A binder for this site on the YcgL domain-containing protein has to reconcile several kinds of chemistry: a strand edge with backbone groups to pair, arginines with charged tips and aliphatic stems, and a mixed surface of proline, histidine and other rings.

Target sequence: MLSDVYYLVRSKTDGRYLTARPNSEDLGYILLFRENFDALSYLNTHAAEVANRFAVESLPGSQISSLLKRWGFLGVAIVTDPLLPKVEFLQHG

Starting minibinder, 84 residues: MKIKVKLIELENDKGKYVRLEAFKPDEKAEEYELWIEEYENKKDKEPSSGYVLDGSREDMLELAKSFAKSFAKIYGAKVIKEEN

The two are predicted to dock like this:
Amino acid sequence: MLSDVYYLVRSKTDGRYLTARPNSEDLGYILLFRENFDALSYLNTHAAEVANRFAVESLPGSQISSLLKRWGFLGVAIVTDPLLPKVEFLQHG
Amino acid sequence: MKIKVKLIELENDKGKYVRLEAFKPDEKAEEYELWIEEYENKKDKEPSSGYVLDGSREDMLELAKSFAKSFAKIYGAKVIKEEN
């Protein structure tokens, strides 16, 4: 549980994490993938020709809170099925 | 003042409609947005699913084009409108 590792996507172009948000909100949620292959599938499915612009990074679950605070993210956007235009937003409070 | 970058609309023979719009919401915004919206029918008032990605102009533009190809394959959809 505390040793769980999650995966994030970072732009090589500007060094920022790829974020998502619901249409009605101003602050972003960091895209979060439970498995490395989910992050790769998201990129290979939706960003196939430009996947080299992005990198997949691992993050221990215990470090999520500090990362959100440091970057000013409201929470996480969990991508369960990388093939669908659908994410689950979880605010971290 | 919204700064337009790209609009791509797709539709399949069953009425599934996807709208992909990359833009900067105003000149003072710090990030560009890519709105990814899926409608079960083009005439619906609200998308059935979707979200917004934030990032650089180039990333949002390139993702818009790549998402369009992805949804064309996934839904068997054709591009019905594309604006720069």
């Amino acid at each position: 549980m505390l040793s769980d590792v999650y995966y994030l996507v970072r732009s090589k172009t500007d060094g920022r994490y790829l974020t998502a948000r619901p249409n009605s909100e101003d602050l972003g949620y960091i895209l979060l993938f439970r498995e490395n292959f989910d992050a790769l599938s998201y990129l290979n499915t939706h960003a196939a020709e430009v996947a080299n612009r992005f990198a997949v990074e691992s993050l221990p679950g215990s470090q999520i809170s500090s990362l959100l605070k440091r970057w000013g993210f409201l929470g996480v956007a969990i991508v369960t099925d990388p093939l669908l235009p659908k994410v689950e937003f979880l605010q971290h409070g | 003042m919204k700064i337009k970058v790209k609009l791509i609309e797709l539709e399949n023979d069953k009425g599934k409609y996807v709208r992909l719009e990359a833009f900067k919401p105003d000149e003072k915004a710090e990030e560009y947005e890519l709105w990814i919206e899926e409608y079960e029918n083009k005439k619906d008032k609200e998308p059935s699913s979707g979200y917004v990605l934030d990032g650089s102009r180039e990333d949002m533009l390139e993702l818009a084009k790549s998402f369009a190809k992805s949804f064309a394959k996934i839904y068997g959809a054709k591009v019905i409108k594309e604006e720069n």

The structures and all effects on binding were computed, not measured. Each trial was compared with the parent, meaning the best design up to that point.

## Trial 1: D54I

D54I, in binder strand 4, was predicted to make a tighter binder and became the parent. Isoleucine kept the backbone hydrogen bond to target T19 but traded a salt bridge with target R21 for packing against it. The arginine's stem may suit a nonpolar neighbour. Binder G50 also gained backbone pairing with target P85.

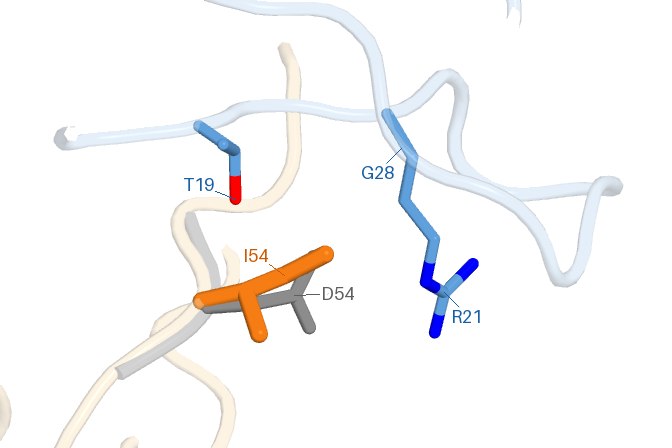
D54I beside target T19 and R21, with the old side chain gray, the new one orange and target residues blue. These views use one predicted model apiece and draw its polar contacts as dashes; only those that persist from model to model count as bonds in the text.

## Trial 2: I54M

The modelled affinity with I54M roughly equalled that of the parent, so isoleucine stayed. Methionine spread its packing from target R21 to T19 and A20, but the extra reach brought no evident benefit.

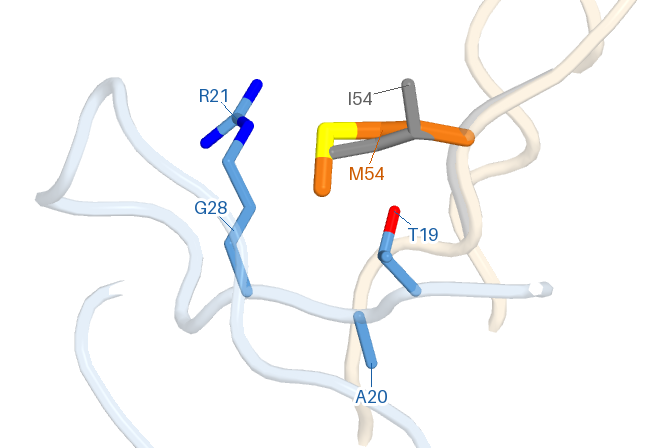
I54M beside target T19, A20 and R21.

## Trial 3: V52I

Predicted engagement of the target intensified with V52I, which was carried forward. This strand 4 residue kept its backbone pairing and packing with target R21 and now also reached N23 and S24. The added carbon probably improved the fit against that loop.

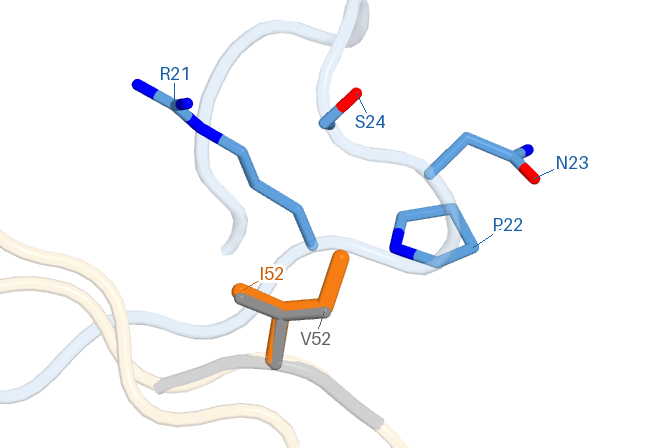
V52I with target R21, P22, N23 and S24.

## Trial 4: Y75F

Upon Y75F, in binder helix 1, the complex was expected to form about as readily, and the parent stood. Tyrosine had only grazed target L84 and P85. Phenylalanine settled against them, but that contact apparently counted for little.

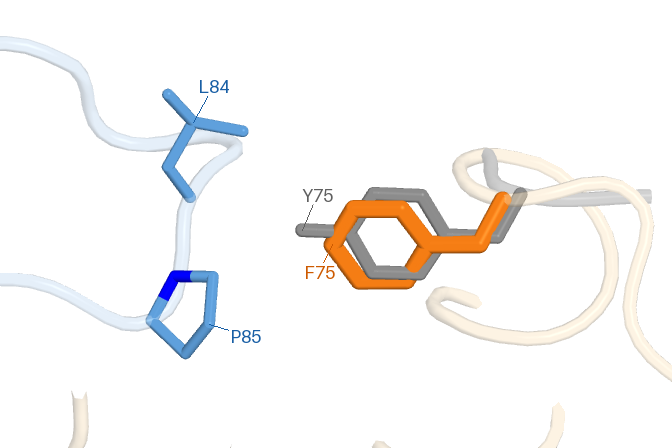
Y75F near target L84 and P85.

## Trial 5: F71Y

The sequence containing F71Y was predicted to bind more loosely and was dropped. Either ring, projecting from helix 1, lay against target H46 and P85, so the contacts did not explain the loss. One possibility is the cost of burying an unpartnered hydroxyl.

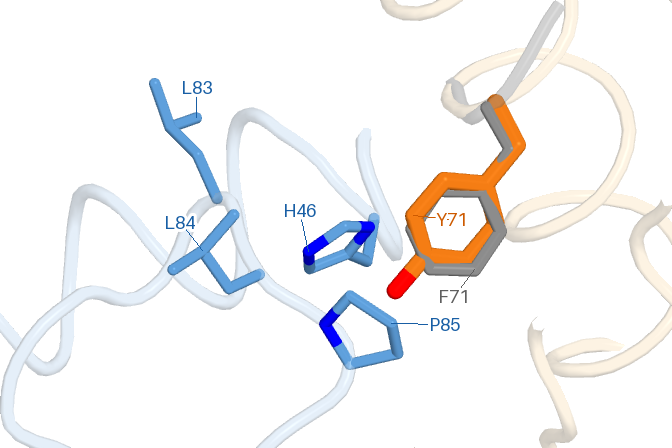
F71Y among target H46, L83, L84 and P85.

## Trial 6: I54E

I54E made for a looser binder in the prediction and was set aside. Glutamate added a hydrogen bond to target T19 and a salt bridge with R21, while binder I52 lost touch with target S24. Both acids had now fared worse than isoleucine, suggesting that ion pairing here did not repay stripping water from a carboxylate.

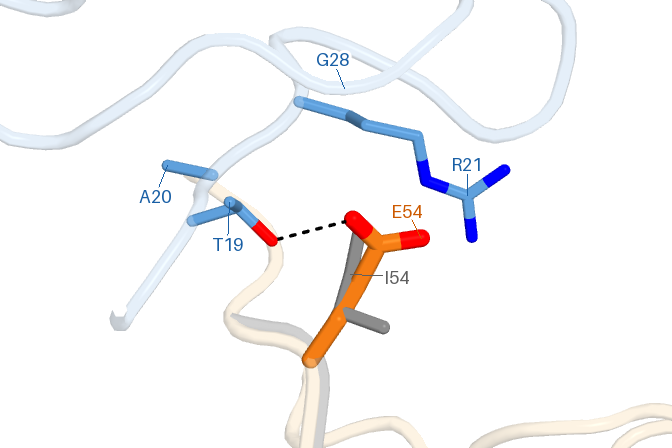
I54E beside target T19, A20 and R21.

## Trial 7: E31H+Y51H

The computed affinity of E31H+Y51H trailed the parent's by a wide margin, and neither mutation was kept. In a binder loop, H31 gave up the salt bridges with target R16 and R21. In strand 4, H51 hydrogen-bonded to the backbone of target P85 but lost tyrosine's hydrogen bond to Y42 and its packing with K86 and F89. Binder S49 and G50 also lost their hydrogen bonds to target P85. Either mutation could have contributed.

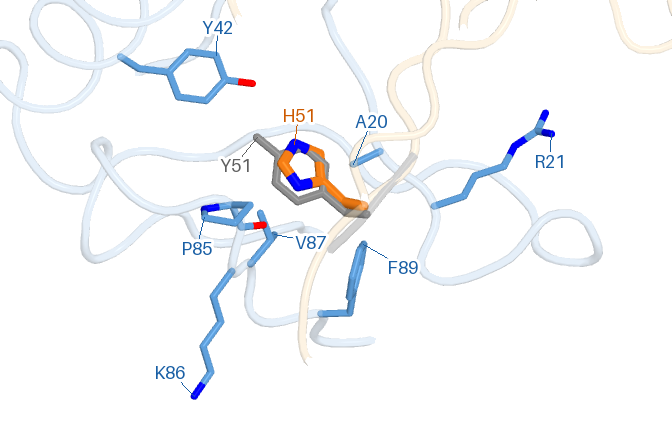
Y51H with target Y42, P85, K86, V87 and F89.

## Trial 8: E38Y

Modelled engagement persisted essentially unchanged with E38Y, which was not adopted. Glutamate and tyrosine both rested against target P85 from strand 3, and the ring found no new partner.

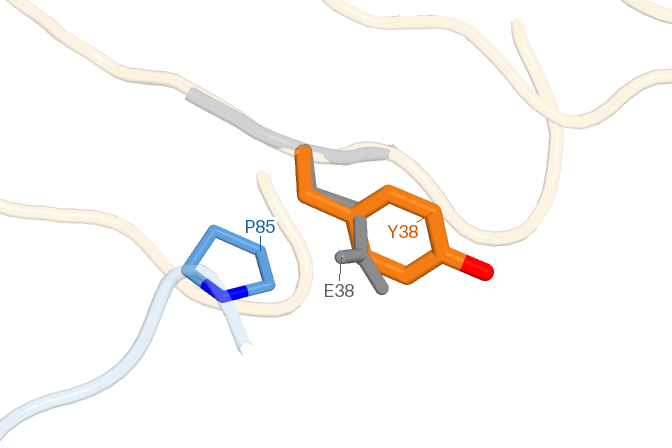
E38Y next to target P85.

## Trial 9: E31D+I54D

Upon E31D+I54D, the complex was predicted to form less readily, so the parent remained. D31 held the salt bridge with target R16 but lost R21, while D54 exchanged packing against R21 for a salt bridge. Binder S66 lost hydrogen bonds to the backbone of target A47 and A48. Since I54D reversed the first trial's gain, it was the likelier cause.

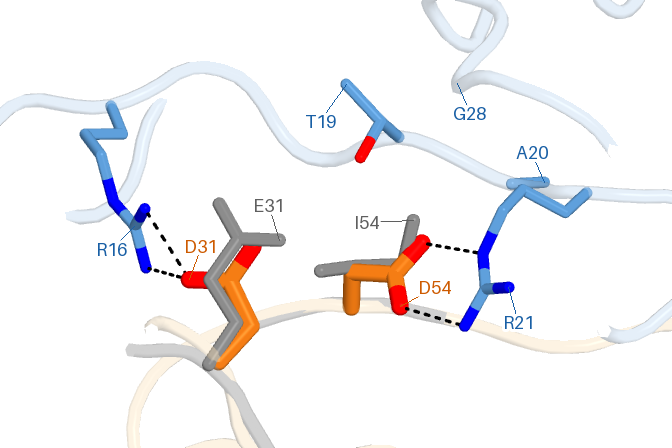
E31D and I54D with target R16, T19 and R21.

## Trial 10: E31D

The sequence containing E31D alone was computed to bind about as tightly as the parent, which stayed. The shorter acid again paired with target R16 but not R21. That bridge therefore looked dispensable, pointing to I54D as the liability in the previous trial.

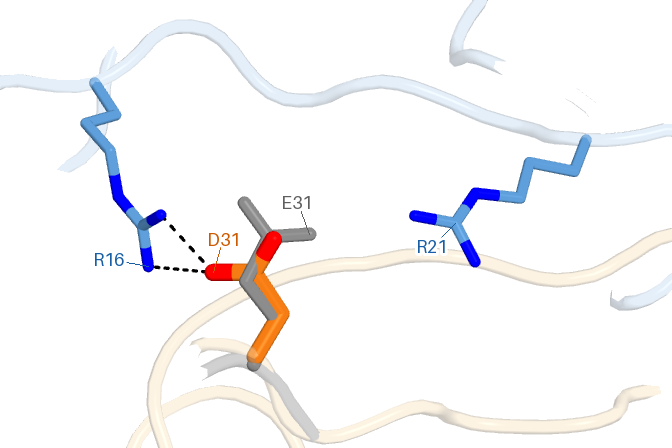
E31D near target R16 and R21.

## Trial 11: D59S

D59S, in helix 1, gave what was expected to be a looser binder and was discarded. Aspartate had hydrogen-bonded to target S11 and T13, formed a salt bridge with R53 and leaned against F54, whereas serine held no lasting contact. That network evidently outweighed any repulsion from nearby target D14.

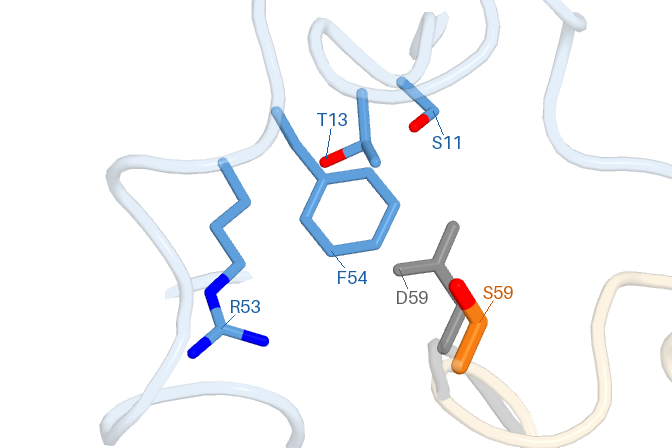
D59S with target S11, T13, R53 and F54.

## Trial 12: E31D+E62D

The predicted affinity conferred by E31D+E62D exceeded the parent's, and both mutations were carried forward. In helix 1, D62 stayed against target V50 and gained a salt bridge with R53, although binder W35 and I52 slipped away from target S24. E31D again gave up target R21 and had been neutral alone, so E62D probably supplied the gain, perhaps by placing its carboxylate better.

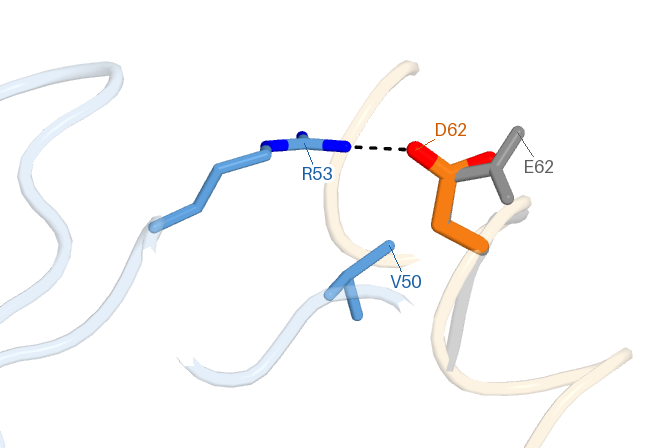
E62D beside target V50 and R53.

## Trial 13: Y51I

Computed engagement waned sharply with Y51I, and tyrosine was retained. Isoleucine touched target A20, P85 and V87 but lost K86, F89 and the hydrogen bond to Y42. As in trial 7, binder S49 and G50 let go of the target's P85 backbone, suggesting that tyrosine also seats the adjoining stretch of strand.

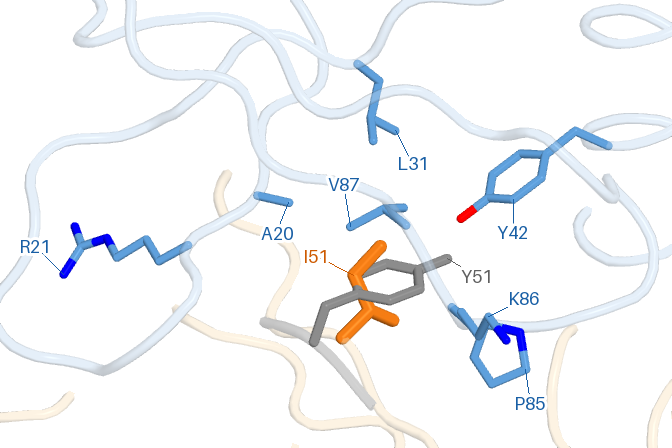
Y51I among target A20, Y42, P85, K86 and V87.

## Trial 14: K4D

With K4D, the modelled complex formed more readily, and this variant became the parent. Neither residue at this binder loop position made a persistent target contact. Elsewhere, binder W35 regained target S24, while binder D62 and S66 lost packing with target V50 and A47, respectively. These shifts offered no clear explanation, though a longer-range charge effect is conceivable.

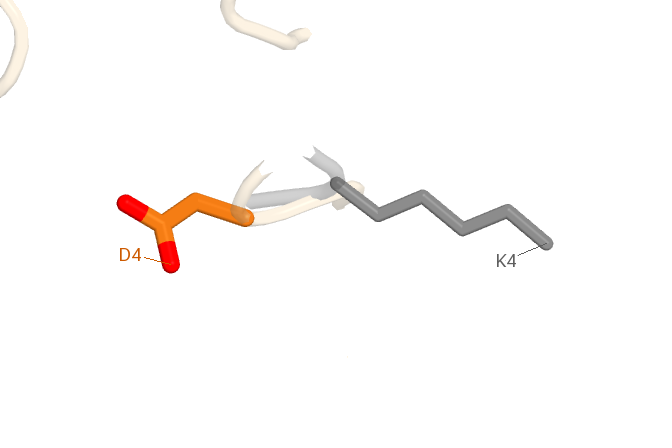
K4D, with no target residue close enough to be drawn.

## Trial 15: D59M+F71W

The sequence containing D59M+F71W was predicted to bind far more loosely and was rejected. Methionine still touched target F54 but forfeited the polar links to S11, T13 and R53. Tryptophan kept target H46 and P85 and added L84. Losing aspartate had already hurt in trial 11, but the bulkier ring may have shared the blame.

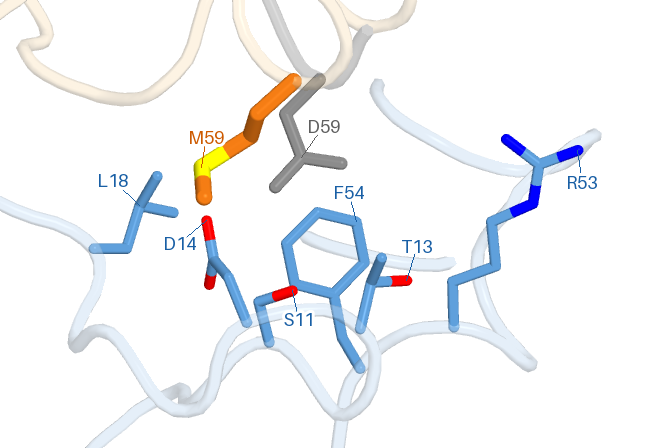
D59M with target S11, T13, D14, R53 and F54.

## Trial 16: D26S

D26S left the binder neither appreciably tighter nor looser in the prediction and was not kept. This loop position had no stable contact with the target before or after.

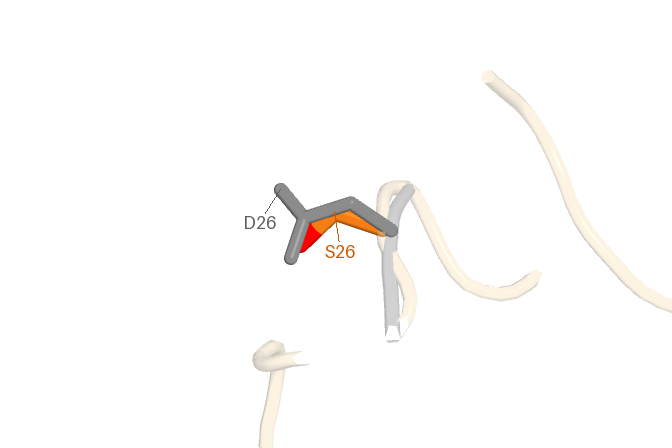
D26S, with no target residue within drawing range.

## The resulting design

The best design came from trial 14 and carried K4D+E31D+V52I+D54I+E62D. It was predicted to bind far better than the start, with a confidently modelled interface.

Final sequence: MKIDVKLIELENDKGKYVRLEAFKPDEKAEDYELWIEEYENKKDKEPSSGYILIGSREDMLDLAKSFAKSFAKIYGAKVIKEEN

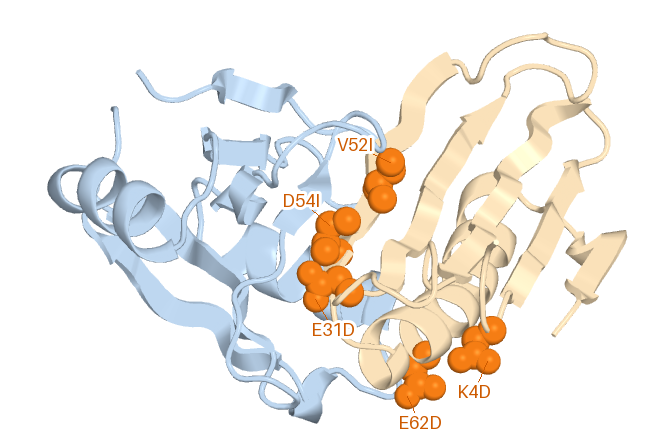
The whole final complex, with the target pale blue, the binder pale orange and side chains that differ from the start as orange spheres.

The predictions favored a binder whose strand 4 pairs its backbone with target T19, R21 and P85. On that strand, position 51 did best with tyrosine, which hydrogen-bonded to target Y42 and packed as far as F89. Position 52 preferred isoleucine to valine, and position 54 a nonpolar side chain, isoleucine or methionine, against target R21.

On helix 1, they favored aspartate at 59 for target S11, T13 and R53, probably aspartate at 62 for R53, and phenylalanine at 71 against target H46 and P85. Away from the interface, aspartate at binder position 4 helped for unclear reasons, while the single mutations tried at 26, 31, 38 and 75 mattered little.

By these predictions, the things to avoid in the binder are replacing Y51 or D59, adding a hydroxyl to F71, and putting an acid at 54, however inviting the neighbouring arginine looks.